# Substitutions in a minibinder against TsaE

A tyrosine stands out on this face of TsaE, the tRNA threonylcarbamoyladenosine biosynthesis protein from Hyphomonadaceae. It sits in a loop leading into a strand, and an acidic helical stretch forms another part of the site. The binder is a 69-residue minibinder, and each variant is compared with the running best. All structures and shifts in binding described here come from computation, and none has been checked by experiment.

Target sequence: MKLTYRVEDEARTLELGAAMAGLLKPGDVITLHGGLGVGKTTFTRGLVRALVPDVEEVPSPTYTLVQAYDAPDFPVWHFDLYRLESPDEMEEIGWDETPEGVAIVEWPEKAGKHLPAWRLDIVFDFEGEHRLVSLEPHGEDWQRRCDEFQF

Starting binder: GFFDELTEQEKAVLEEVIETGEPVEYRAGNSLYMIRYFKKPYGYVIKFKLKPDGKFRVVRVWRLRDLLQ

Backbone model:
């Protein structure tokens, strides 16, 4: 079942990311869908800040395909695939290491067949001054976690 | 909030790697890093962190031509 949240502003987007951080475990892949400026990087910032208390900044990686963070429990990778030119590049930018921790993937359509079948897709849409954020779990474990998620 | 895209040290190291084409190792705090250019197949500049077990972890990846914009 798809869960949809109306998010009023940037602060609530940060809070949603922080709340989702509590569900994560090694091997998780989360994909972020939606256009420019819809809130994907803001969500990621909230999530990373929750997992990495001493992180100073989580910028949108305009020139960066991958940013890794050393969280206490497991590493976190933020992929921004906007500038990816071929799915074959995924292996060259460290994708094979991500099962050790959590991967957050912006512009996931660029990854082609590298995305695992068992993942969480998060879809961001504009709704006037607000945003709609929909959780689309793939696989039994993600479905159960999403059904229990409270925000 | 507080934020920093690149530290001044990281920026200086990155610029040296781009200009010379040679890997540059540097220390920031208690961590040892290396930035290295890989010409093929995609022209990447990759920042690595040396882990306690002696292996390198990919920390950041840039495509060289995007940095030259």
């Amino acid at each position: 079942m798809k869960l949809t949240y109306r998010v009023e502003d940037e602060a609530r987007t940060l809070e949603l990311g922080a709340a989702m951080a509590g569900l994560l475990k090694p091997g998780d892949v989360i994909t972020l869908h939606g256009g420019l400026g819809v809130g994907k990087t803001t969500f990621t910032r909230g999530l990373v800040r929750a997992l990495v208390p001493d992180v100073e900044e989580v910028p949108s990686p305009t020139y960066t395909l991958v940013q890794a963070y050393d969280a206490p429990d497991f590493p976190v990778w933020h992929f921004d695939l906007y500038r990816l030119e071929s799915p074959d590049e995924m292996e060259e930018i460290g994708w094979d290491e991500t099962p050790e921790g959590v991967a957050i993937v912006e512009w996931p359509e660029k990854a082609g067949k590298h995305l695992p079948a068992w993942r969480l897709d998060i879809v961001f849409d504009f709704e006037g001054e607000h945003r709609l954020v929909s959780l689309e779990p793939h696989g039994e474990d993600w479905q159960r976690r999403c059904d229990e998620f409270q925000f | 909030g507080f934020f920093d895209e690149l530290t001044e040290q990281e920026k200086a190291v990155l610029e040296e790697v781009i200009e010379t084409g040679e890997p540059v190792e540097y220390r920031a705090g208690n961590s040892l890093y290396m930035i290295r250019y890989f010409k093929k197949p995609y022209g990447y500049v990759i920042k690595f962190k040396l882990k306690p077990d002696g292996k390198f972890r990919v920390v950041r990846v840039w495509r060289l031509r995007d940095l030259l914009q």

At the start, the binder's fourth strand pairs with the target's strand, through backbone hydrogen bonds from binder V59 and V61 to target A68, L65 and V66.

## Trial 1: Y42->K

The loop substitution Y42->K is predicted to be tolerated, with no gain, and is not kept. The tyrosine lies against target E89 and E92, whereas lysine stays on E89 and forms a salt bridge with target E85. The new charge pair may simply offset the lost packing.

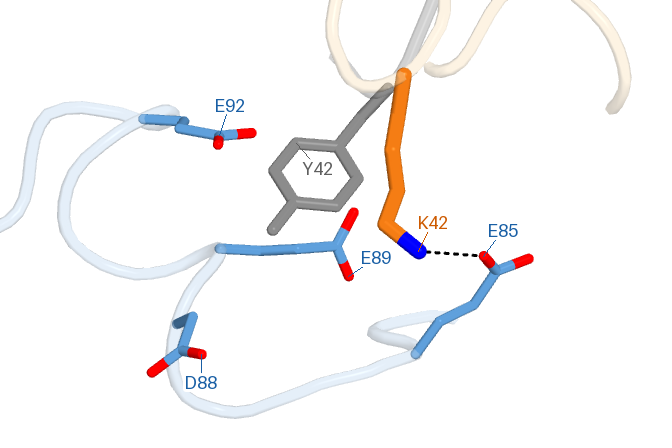
Y42->K near target E85, D88, E89 and E92, with the old side chain gray, the new one orange and target residues blue. The close-ups each come from a single predicted structure, whose polar contacts are dashed; the text follows the consensus of the predictions, so the two can differ.

## Trial 2: V61->L and R63->T

Together, V61->L and R63->T in the fourth strand are predicted to diminish binding. V61 normally rests on target V66 and I93, while binder R63 pairs with target E85 and E89 and hydrogen-bonds to the R83 backbone. The variant cannot be placed reliably on the target, and neither substitution can be blamed alone.

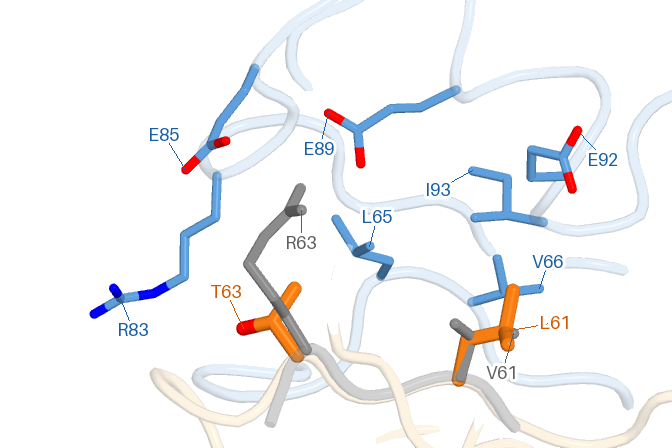
V61->L and R63->T laid onto the earlier pose, near target V66, R83, E85, E89 and I93.

## Trial 3: V61->F

V61->F is expected to give a weaker binder. Its position on the target is uncertain, so the new contacts are unknown, but a phenyl ring may be too bulky for valine's place against target V66 and I93.

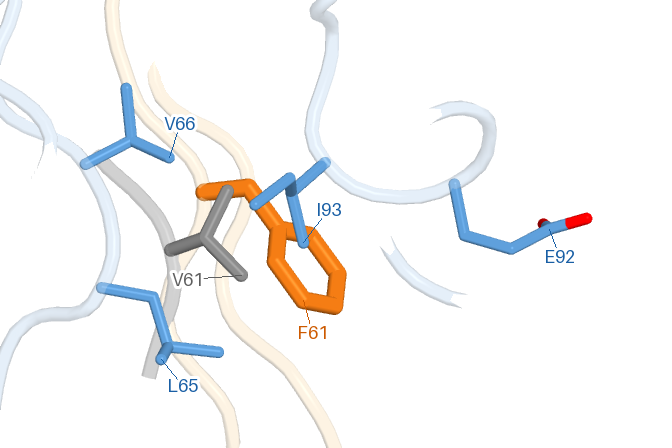
V61->F laid onto the earlier pose, beside target L65, V66, E92 and I93.

## Trial 4: V58->I

V58->I, also in the fourth strand, is predicted to boost binding and gives the new running best. Both side chains only graze target A68, W77, I93 and E97, with isoleucine also brushing G94. Elsewhere, binder F38 settles against target D88 and E92, and binder Y42 trades target E92 for E85. The benefit may therefore come from a small shift across the interface.

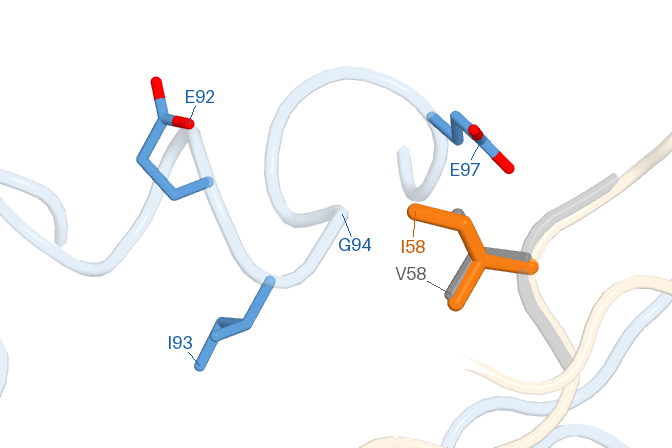
V58->I with target E92, I93, G94 and E97.

## Trial 5: I46->K

I46->K, in the third strand, brings a predicted gain and is carried forward. Isoleucine hardly reaches target E92, but lysine makes a salt bridge to its carboxylate and a hydrogen bond to its backbone. A long, positive side chain appears well suited to this acidic helix. Binder W62 also gains a hydrogen bond to target T64, while the packing just acquired by binder F38 and Y42 disappears.

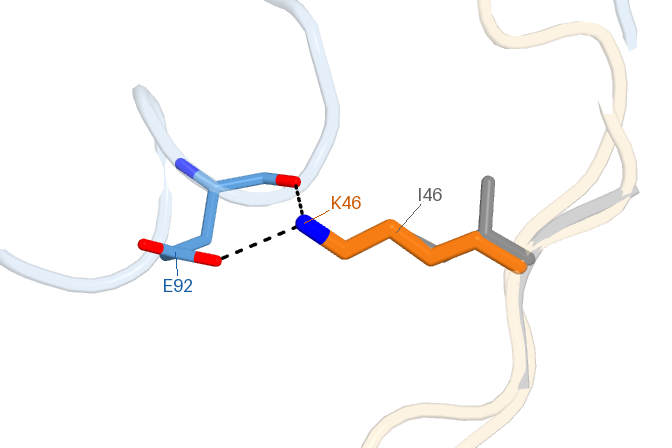
I46->K beside target E92.

## Trial 6: V59->M

V59->M leaves predicted binding about level and is not adopted. Methionine keeps both the backbone hydrogen bond and the packing with target A68, so its extra length seems to add nothing.

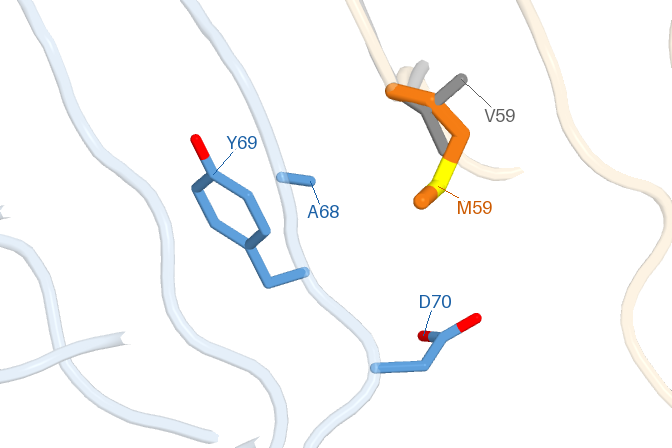
V59->M with target A68, Y69 and D70.

## Trial 7: K49->R

K49->R, in the third strand, is predicted to be neutral, and lysine stays. Either residue forms a salt bridge with target D70, suggesting that the shape of the charged group matters little.

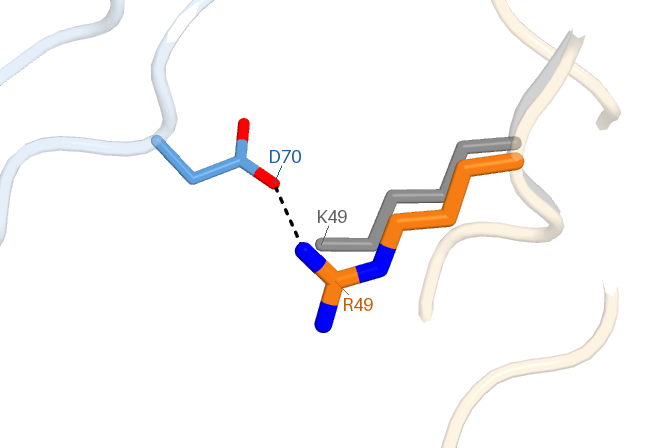
K49->R beside target D70.

## Trial 8: E5->F

E5->F is predicted to be tolerated, leaving the running best unchanged. This loop glutamate touches target P61 and hydrogen-bonds to the T62 backbone, whereas phenylalanine finds no lasting partner. Binder W62 loses its bond to target T64, and binder V61 gains packing on target L65. The contacts do not clearly explain why these losses cost so little.

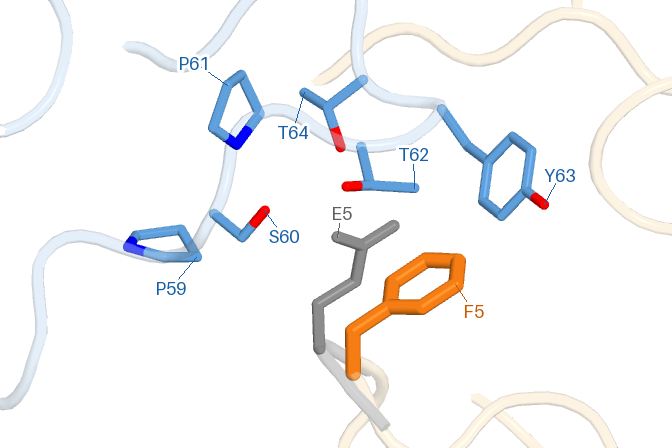
E5->F by target residues P59 through T64.

## Trial 9: V61->I

V61->I makes little predicted difference and is not retained. Isoleucine preserves the strand pairing and the contact with target V66 and I93, probably because it shares valine's beta-branched shape. Binder K46 loses its salt bridge to target E92, and binder V59 its packing on target A68, without evident net cost.

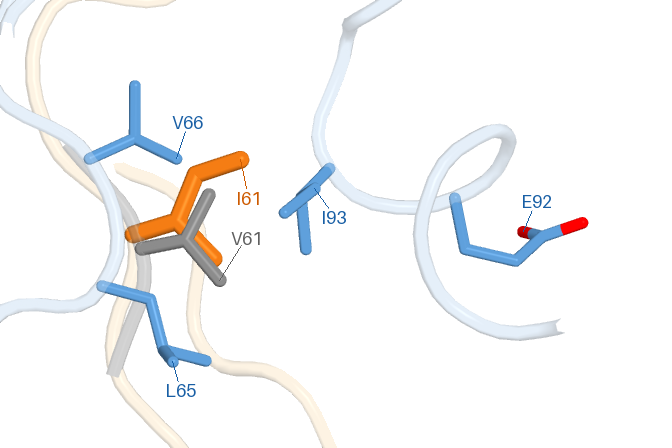
V61->I among target L65, V66, E92 and I93.

## Trial 10: Y42->V

Y42->V is predicted to be damaging. The tyrosine's packing on target E89 and E92 goes, valine makes no stable contact, and binder Y44 comes away from target I93. Since lysine is accepted here, the likely problem is valine's short reach more than the missing ring.

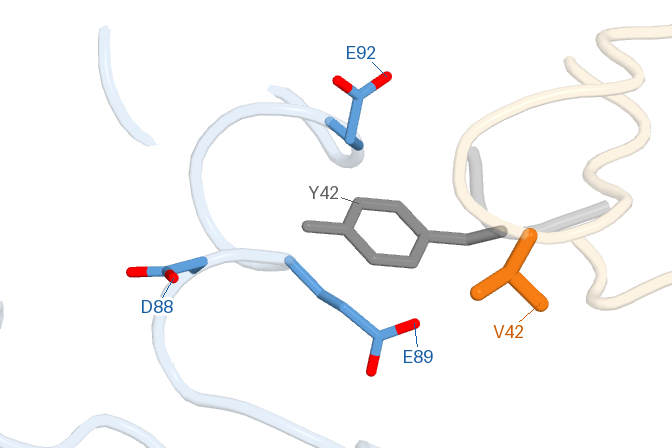
Y42->V near target D88, E89 and E92.

## Trial 11: V61->Y

V61->Y produces a large predicted loss. Tyrosine lies against target L65, E92 and I93 and hydrogen-bonds to E89, but the backbone bonds to target L65 and V66 are gone. Binder Y44 also gives up its packing on L65 and E92, and its hydrogen bond moves from E89 to E92. The ring seems to pry the strands apart and displace its neighbor. New contacts from binder R57 to target D70 and P75 do not compensate.

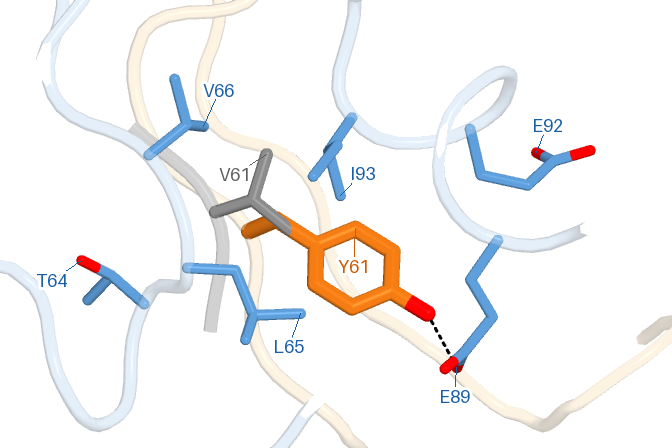
V61->Y among target T64, L65, V66, E89, E92 and I93.

## Trial 12: K51->H

With K51->H in the third strand, binding is expected to hold steady, and lysine remains. A salt bridge to target D70 becomes a glancing contact. Binder K49 also pairs with D70, which may make this second bridge dispensable.

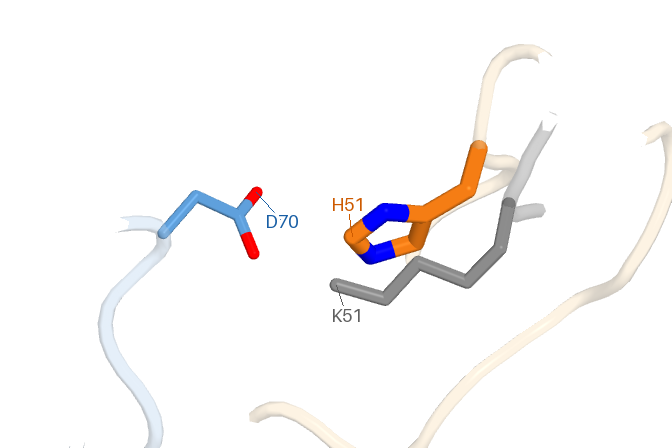
K51->H beside target D70.

## Trial 13: Y42->H and V59->T

Y42->H with V59->T is predicted to be tolerated but does not replace the running best. Histidine still leans on target E89 and hydrogen-bonds to E92, though binder K46 loses its salt bridge there. Threonine keeps the backbone bond to target A68 without valine's packing. Each substitution could be neutral, or their effects could cancel.

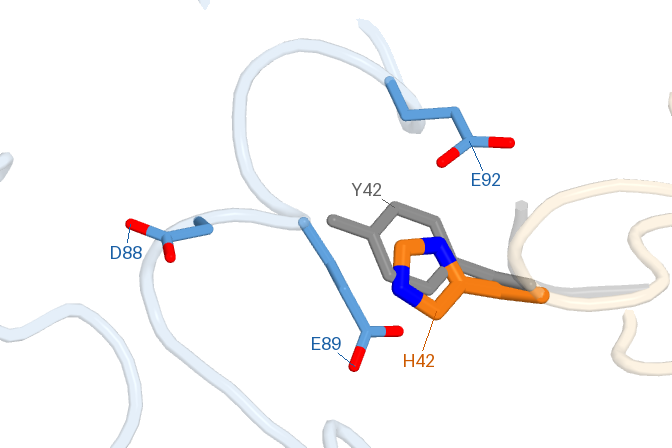
Y42->H near target D88, E89 and E92.

## Trial 14: E22->T

E22->T has no appreciable predicted effect and is left behind. Neither residue at this loop position engages the target consistently. A salt bridge appears between binder R57 and target E100, with no apparent benefit.

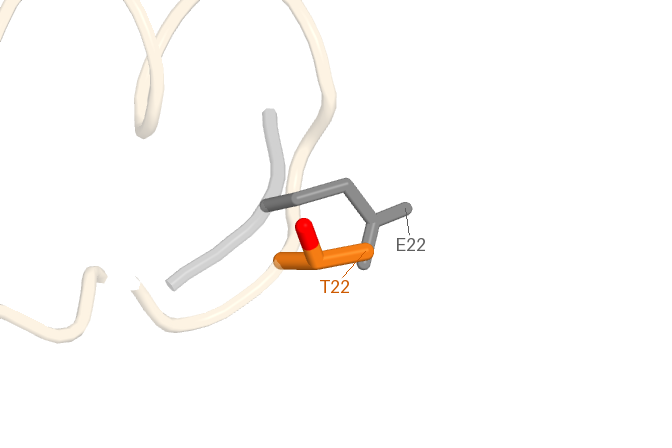
E22->T, with no target residue close enough to draw.

## Trial 15: F3->N

F3->N is predicted to be advantageous and joins the running best. Both residues only skim target Y63 from their loop, but nearby binder E5 gains a hydrogen bond to the target T64 backbone. The smaller, polar residue may help indirectly by letting the loop settle.

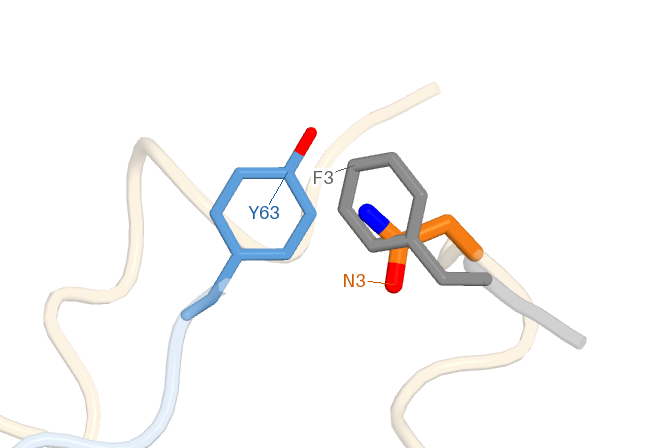
F3->N near target Y63, with the old binder laid onto the new pose.

## Trial 16: K46->I

K46->I is expected to give a far weaker binder, so lysine stays. The salt bridge, hydrogen bond and packing with target E92 dwindle to a faint touch. Binder Y42 also leaves E92, and binder E5 loses its bond to the target T64 backbone. This agrees with trial 5, now with asparagine at binder position 3.

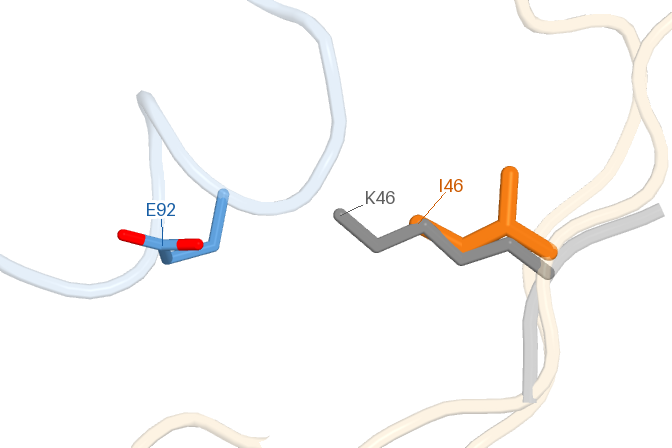
K46->I beside target E92.

## Trial 17: Y44->L and V59->A

Y44->L and V59->A together are predicted to boost binding, and both are kept. In the third strand, tyrosine presses on target L65, E89, E92 and I93 and hydrogen-bonds to E89, while leucine only brushes them. Alanine retains the backbone bond to target A68 but loses the packing. Meanwhile, binder Y42, I58 and R60 gain packing on target D88, I93 and T64, respectively. Smaller side chains may let their neighbors close in, although the two contributions cannot be separated.

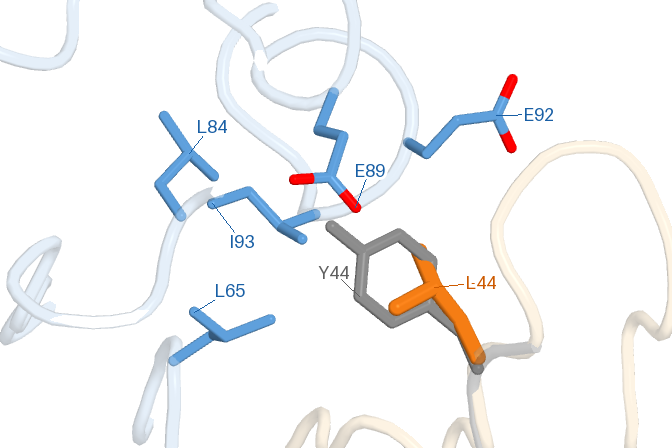
Y44->L among target L65, L84, E89, E92 and I93.

## The design with F3->N, Y44->L, I46->K, V58->I and V59->A

The overall best carries these five substitutions. It is predicted to bind far better than the start, and its interface is modelled with confidence.

Final binder: GFNDELTEQEKAVLEEVIETGEPVEYRAGNSLYMIRYFKKPYGLVKKFKLKPDGKFRIARVWRLRDLLQ

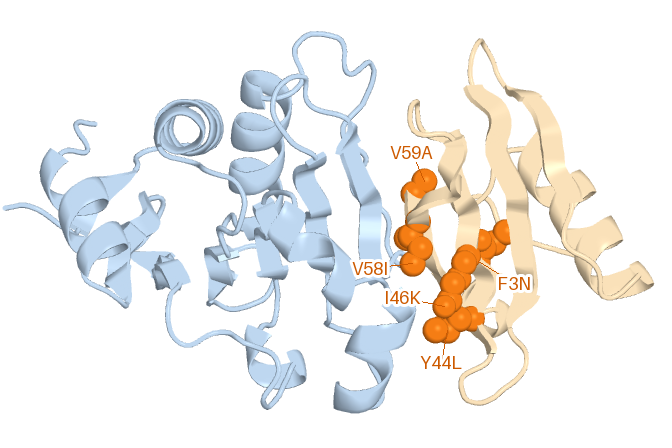
The final complex, with the target pale blue, the binder pale orange and side chains that differ from the start as orange spheres.

## What TsaE wants from a binder

The predictions favor a binder strand paired with target L65, V66 and A68. Binder position 61 suits a compact, beta-branched residue, valine or isoleucine. Position 59 keeps its backbone bond with every side chain tried. Isoleucine is preferred to valine at 58, and leucine at 44 is favored in combination with alanine at 59.

Around that strand, basic side chains meet the target's acids. The best supported is lysine at binder 46, facing target E92. Binder K49 and K51 meet target D70, and binder R63 and R65 meet target E85, though none is shown to be individually essential. Position 42 appears to need enough reach for target E89, as tyrosine, lysine and histidine have. Near target Y63, asparagine is favored over phenylalanine at binder 3.

The predictions argue against aromatic rings at 61, leucine there combined with threonine at 63, valine at 42 and isoleucine at 46.